# A minibinder against kiwifruit cysteine proteinase inhibitor 1

The binder covers a surface of cysteine proteinase inhibitor 1, from Actinidia chinensis var. chinensis, where the N-terminal segment, a loop between two strands and nearby helical turns come together. The binder is a helical miniprotein of 82 residues. Every structure and outcome described here is a model's prediction, and none has been checked by experiment.

Target sequence: GRKRVAAGGWRPIENLNSAEVQDVAQFAVSEHNKQANDELQYQSVVRGYTQVVAGTNYRLVIAAKDGAVVGNYEAVVWDKPWMHFRNLTSFRKV

Starting binder sequence: MSGIELEELERLVRMMEREIEEYDVRSDEDVRIILAKAYQRFYKAIRRARERGDEERARALSAAKDLYPILAKRIGREQMAQ

Here is the predicted structure of the unmutated complex.
């Protein structure tokens, strides 16, 4: 018989330096800046998880500069690359 | 595209069609879940191929990744039309 289709749980990201992870992280900081009228400067991804749903949720801790001070920010991004869709669903300093 | 690369792509397409046909697709949401799962596997496989220097395989996998949405939508819609 055929297999049921089901969403997955959160899985740690093995390669934080991959092009797709960095691109999602850069999007998150850029989108936050637009929405909050902020000027954070993306630095790196500190840690993160993915979750397969009807698309992929990324939960990333991103290092970004606020002026001279580096802080950590948690972002959640919903990504559907096959349709060029991406949405920042939350962003907060951690 | 080299002959070896094309043969690899054809093999991948057949495997992808069989994989998609094994799912019980009941909605467009199911197709999106299948796509998301496949894309995570493609990213990993492409990276691993490049780390080994297997550029023909990496290019075949990249081409397969680009075809996967077309196949999944077609096969999924055929299942839903029954």
């Amino acid at each position: 018989g055929r297999k049921r289709v089901a969403a997955g749980g959160w899985r740690p990201i093995e390669n934080l330096n991959s092009a797709e992870v960095q691109d999602v992280a850069q999007f998150a900081v850029s989108e936050h800046n637009k929405q909050a009228n902020d000027e954070l400067q993306y630095q790196s991804v500190v840690r993160g998880y993915t979750q397969v749903v009807a698309g992929t949720n990324y939960r990333l801790v991103i290092a970004a500069k606020d002026g001279a001070v580096v802080g950590n920010y948690e972002a959640v991004v919903w990504d559907k690359p096959w349709m060029h869709f991406r949405n920042l669903t939350s962003f907060r300093k951690v | 595209m080299s002959g070896i690369e094309l043969e690899e792509l054809e093999r991948l397409v057949r495997m992808m069609e069989r994989e998609i046909e094994e799912y019980d697709v009941r909605s467009d949401e199911d197709v999106r879940i299948i796509l998301a799962k496949a894309y995570q596997r493609f990213y990993k496989a492409i990276r691993r191929a490049r780390e080994r220097g297997d550029e023909e395989r990496a290019r075949a996998l990249s081409a397969a990744k680009d075809l996967y949405p077309i196949l999944a939508k077609r096969i999924g819609r055929e299942q839903m039309a029954q």

Each step makes one or two substitutions in the baseline, the best design so far, and is compared with it.

## The second helix and the loop before it

Step 1 is Y39V, which trades an aromatic ring in the binder's second helix for a small branched side chain. The starting design has no reliable placement on the target, so no contacts can be assigned to Tyr39. The variant is disfavored by the calculation. Its placement is also uncertain, leaving no structural explanation.

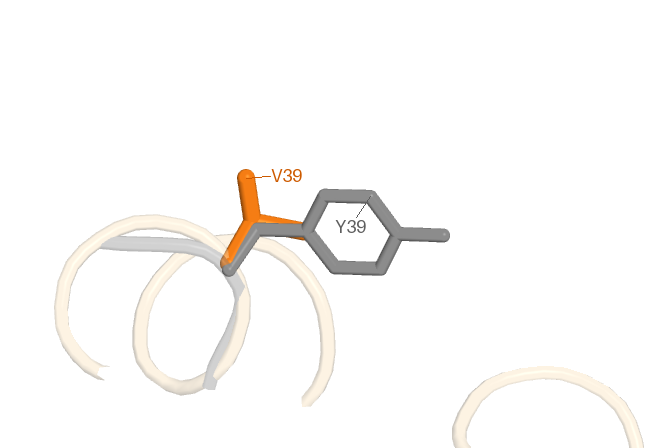
Y39V is shown with the old binder laid onto the new pose, the old side chain gray and the new one orange; target residues, blue in these close-ups, are too distant to be drawn here. Each close-up shows one of several predicted models, with close polar atoms joined by dashes; the text counts only contacts that most of the models share.

Step 2, R32V+K44H, replaces two positive residues of the second helix, neither with known partners. It comes out behind in the prediction. The binder remains unplaced, so reducing its positive charge in this way does not seem to help.

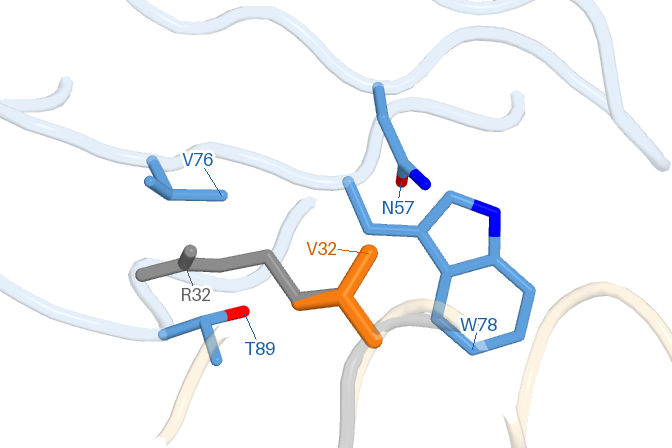
R32V is shown with target Asn57, Val76, Trp78 and Thr89, the old binder laid onto the new pose.

Step 3, R26E+L35I, reverses a charge in the loop before the second helix and swaps a leucine within that helix for its isomer. The contacts of both old residues are undefined. Predicted binding is reduced. No dependable pose emerges, and this comparison cannot separate the two substitutions.

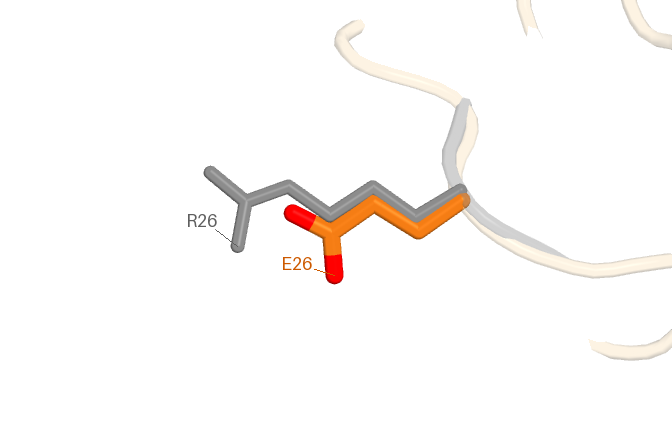
R26E is shown with the old binder laid onto the new pose and no target residue near enough to draw.

Step 4, I33M+L35V, makes one hydrophobic side chain of the second helix longer and more flexible, and another shorter. Neither Ile33 nor Leu35 has assignable contacts. The pair is inferior by the score, and the modelled complex is too uncertain to say why.

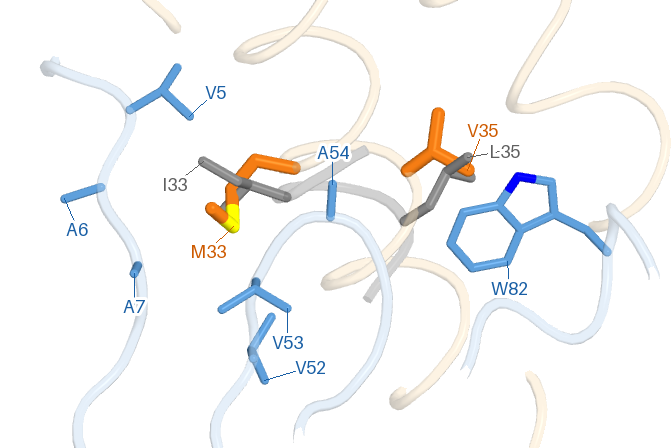
I33M+L35V is shown with target Val5 to Ala7, Val52 to Ala54, and Trp82.

Step 5, I33Y, puts a large aromatic ring in place of binder Ile33, whose partners are still unknown. Computed binding goes down. The binder again finds no clear position, and the starting design remains the baseline.

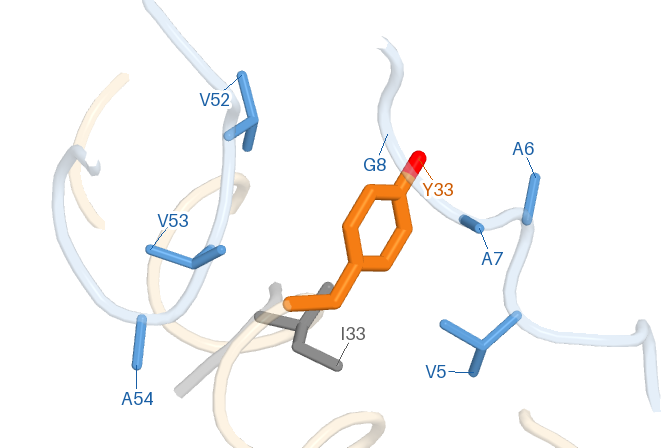
I33Y is shown with target Val5 to Gly8 and Val52 to Ala54.

Step 6, L35I+K37M, combines isoleucine at binder position 35 with the removal of a positive charge on the same helix. The old residues have no defined contacts. The variant comes out behind in the prediction, with no trustworthy pose to interpret.

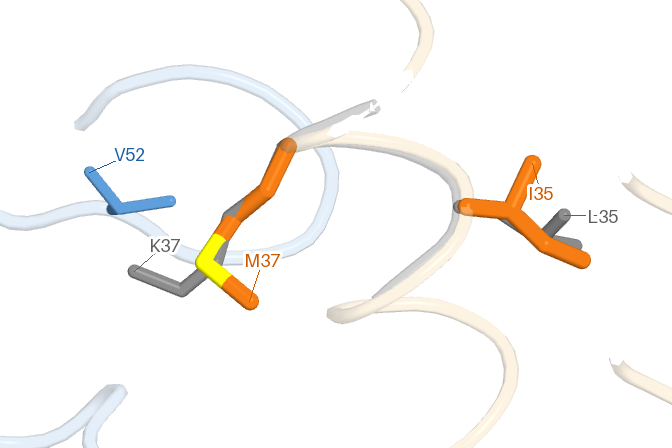
L35I+K37M is shown with target Val52, the old binder laid onto the new pose.

Step 7 is L35I alone, which moves the side chain's branch point closer to the backbone. What Leu35 touches in the baseline is unknown. Predicted binding is greatly improved, and L35I is carried forward. The binder now adopts a well-defined pose, with Ile35 against target Trp82. The stiffer isoleucine plausibly offers a better-shaped hydrophobic surface to the indole ring. Steps 3 and 6 contain the same substitution, so R26E and K37M each appear to cancel its benefit.

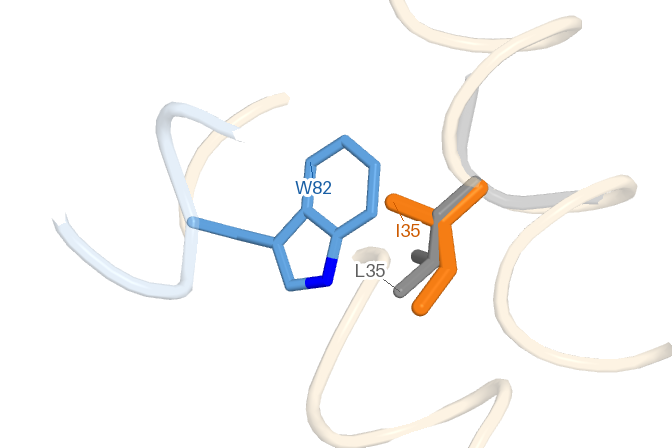
L35I is shown with target Trp82.

## Around target Trp82 and Glu20

Step 8 is R32K+I35L. In the baseline, binder Arg32 lies against target Ala54 and Trp82, and Ile35 also meets Trp82. The pair is strongly disfavored by the calculation. Leu35 still reaches the tryptophan, but Lys32 keeps only Ala54, and Pro69 in the binder's third helix loses Trp82 as well. Binder Ile33 shifts from target Ala54 to Ala7. Binder Glu21 gains a backbone hydrogen bond to target Arg2, while binder Arg26 approaches the like charge of target Arg4. A looser enclosure of the tryptophan may explain the loss, though neither substitution can be blamed alone.

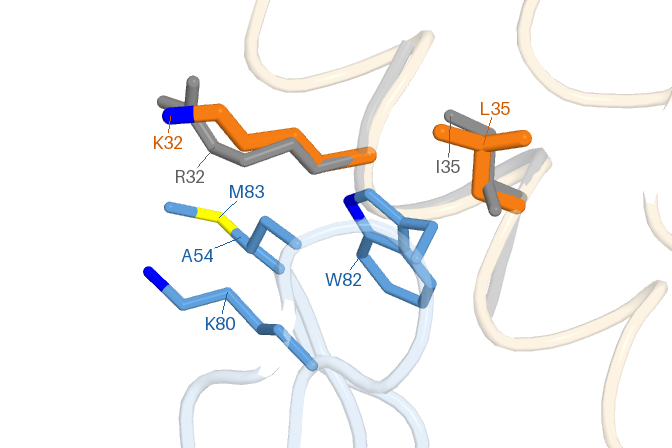
R32K+I35L is shown with target Ala54, Lys80, Trp82 and Met83.

Step 9 is Y43R+K65R. Tyr43, on the binder's second helix, rests against target Glu20, while Lys65 on the third has no consistent target contact. Computed binding goes down sharply. The binder loses its defined placement, so the contacts cannot show which arginine is responsible.

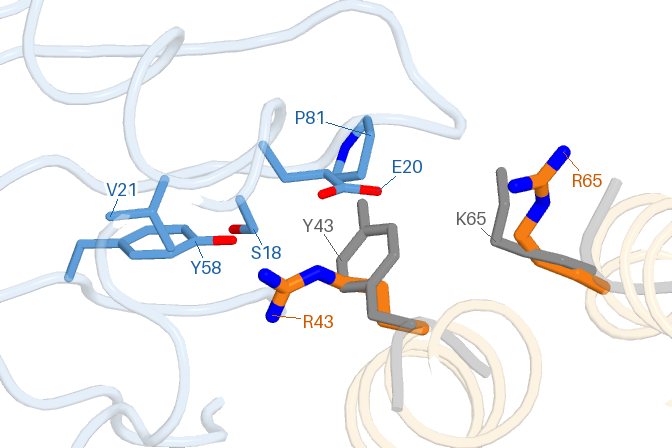
Y43R+K65R is shown with target Ser18, Glu20, Val21, Tyr58 and Pro81.

Step 10, I35Y, replaces the isoleucine that touches target Trp82 with an aromatic residue. It is far inferior by the score, and the pose becomes unreliable. Although aromatic rings can stack, this site probably lacks the room or the geometry for a tyrosine.

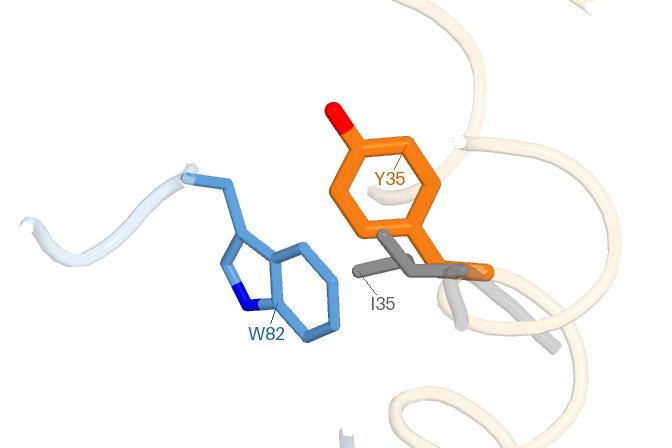
I35Y is shown with target Trp82.

Step 11 is R32D+Y43R. It reverses the charge of binder Arg32, which contacts target Ala54 and Trp82, and puts a positive residue in place of Tyr43, beside target Glu20. The variant comes out far ahead in the prediction, and both substitutions join L35I in the baseline. Asp32 keeps the old contacts and adds a salt bridge with target Lys80 and a hydrogen bond to Trp82. Arg43 forms a salt bridge with Glu20. Elsewhere, binder Glu21 gains a backbone hydrogen bond to target Arg2, and binder Ala36 loses touch with Trp82. Better charge matching is the likely reason, though this step does not divide the credit. Arg43 is evidently tolerated here, so the loss in step 9 may reflect K65R or the presence of Arg32.

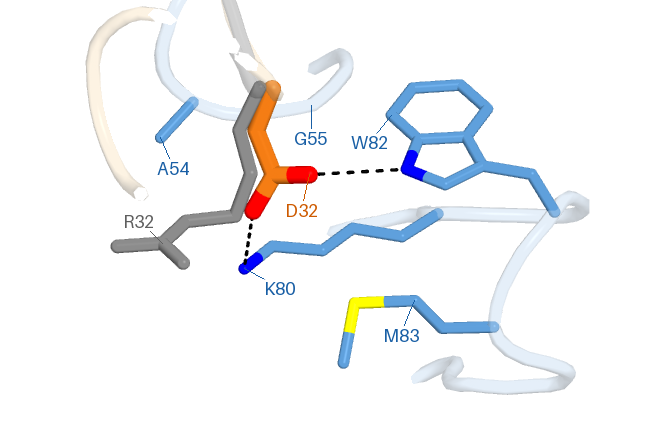
R32D is shown with target Ala54, Gly55, Lys80, Trp82 and Met83.

## Target Lys80 and the edges of the site

Step 12, D32I, puts a hydrophobic side chain in place of the aspartate that engages target Ala54, Lys80 and Trp82. Predicted binding is greatly reduced, and the binder no longer settles in a clear position. Isoleucine can form neither the salt bridge nor the side-chain hydrogen bond, which suggests that these polar contacts help anchor the helix.

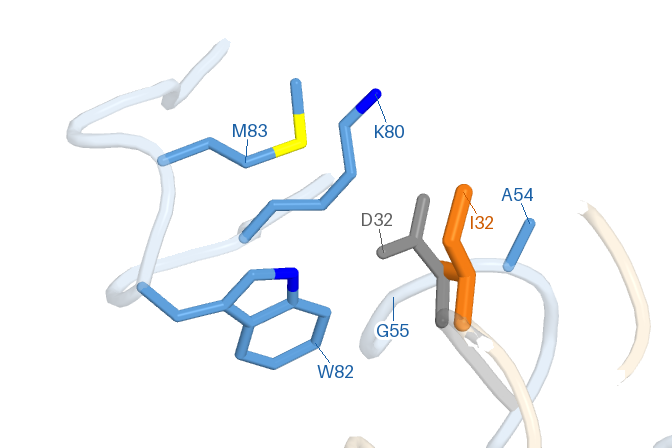
D32I is shown with target Ala54, Gly55, Lys80, Trp82 and Met83.

Step 13, D32E+I33L, lengthens the acid paired with target Lys80 and reshapes binder Ile33, which sits among target Val5, Ala6, Val53 and Ala54. The calculation strongly disfavors it. Glu32 retains Ala54 and the Lys80 salt bridge but loses Trp82, hydrogen bond included. Leu33 extends its contacts to target Ala7 and Val52, and binder Asp24 and Arg26 reach target Arg4. However, binder Glu29 leaves Ala54, and binder Arg43 loses its salt bridge with target Glu20. The added contacts apparently do not make up for those lost. Glutamate may be too long to serve both the lysine and the tryptophan, although Leu33 could also be shifting the helix.

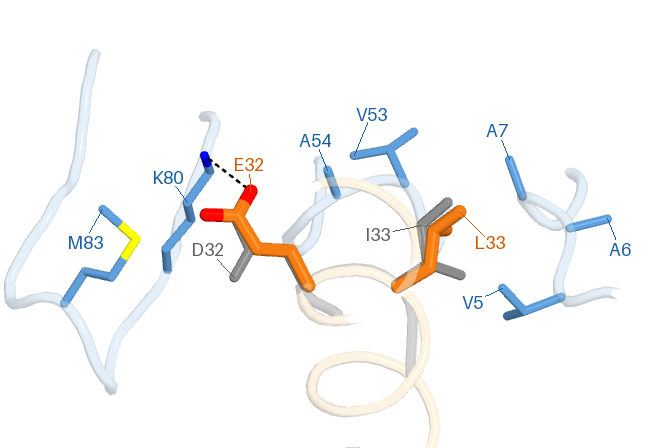
D32E+I33L is shown with target Val5 to Ala7, Val53, Ala54, Lys80 and Met83.

Step 14 is D24E+D32S. Asp24, in the binder's loop, touches target Arg2 and shares a backbone hydrogen bond with target Lys3, while Asp32 spans target Ala54, Lys80 and Trp82. The pair comes out far behind in the prediction. Glu24 keeps the backbone bond but loses Arg2. Ser32 touches only Ala54, although binder Ala36 regains Trp82. The short, neutral serine probably accounts for part of the loss, in line with step 12, but Glu24 may contribute.

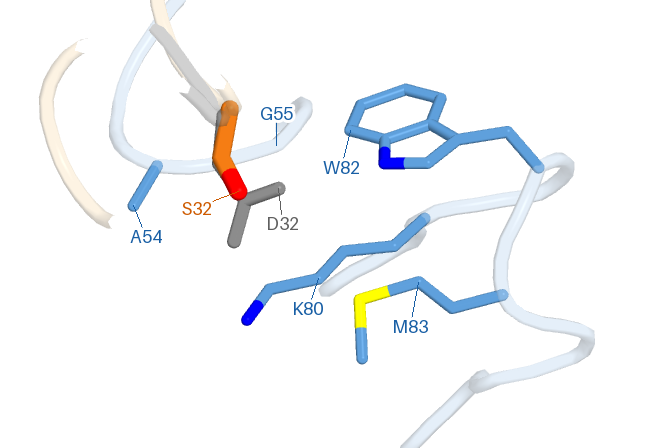
D32S is shown with target Ala54, Gly55, Lys80, Trp82 and Met83.

Step 15 is V25I+R43Y. Val25, in the binder's loop, makes no lasting target contact, and Arg43 forms the salt bridge with target Glu20. Computed binding goes up, and both substitutions are kept. Ile25 likewise has no steady partner on the target. Tyr43 lies against Glu20 without a salt bridge, and binder Asp24 loses its contact with target Arg2. These contacts do not explain the gain, but they indicate that the Glu20 salt bridge is dispensable in this design.

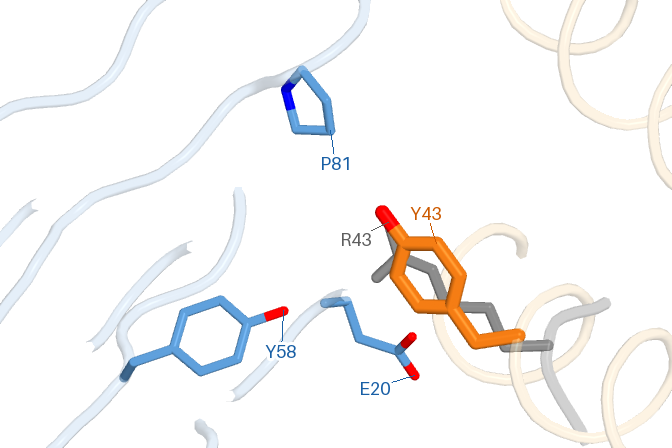
R43Y is shown with target Glu20, Tyr58 and Pro81.

## The whole interface

The best design is that of step 15, which differs from the start by V25I+R32D+L35I. It is far superior to the start by the score, and its interface is predicted with confidence.

Final binder sequence: MSGIELEELERLVRMMEREIEEYDIRSDEDVDIIIAKAYQRFYKAIRRARERGDEERARALSAAKDLYPILAKRIGREQMAQ

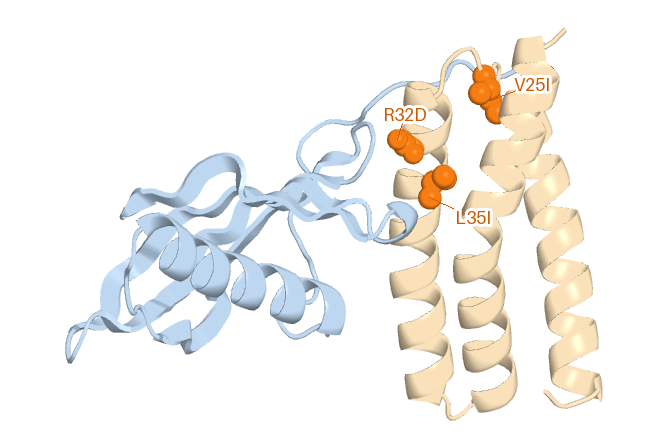
The final complex is shown with the target pale blue, the binder pale orange and the side chains that differ from the start as orange spheres.

The predictions favor a binder that surrounds target Trp82 and offers a negative charge to target Lys80. At binder position 32, aspartate does both, whereas isoleucine and the paired variants carrying glutamate or serine fall far behind. At position 35, isoleucine is preferred to leucine or tyrosine. Binder Tyr39 and Pro69 complete the setting of the tryptophan, with Tyr39 also meeting target Pro81.

The favored design also covers a hydrophobic patch of target Val5, Ala6, Val53 and Ala54 with binder Ile33, helped at Val5 by Tyr23 and Ile34. No variant that replaces Ile33 comes out ahead. Binder Lys37 touches target Val52 and hydrogen-bonds to the backbone of Ala6, which may be why methionine serves poorly there. Binder Glu22 and Asp24 pair backbone to backbone with target Lys3, and Glu22 adds a salt bridge to it. Position 43 accommodates tyrosine or arginine, with tyrosine alongside Ile25 ranking highest.

The predictions argue against a bulky ring at binder position 33 or 35, a valine in place of Tyr39, an acid at position 26, and the loss of Lys37 or Asp32. Above all, they favor a short acid at position 32 and a compact, beta-branched hydrophobe one helical turn later, both directed at the target's tryptophan.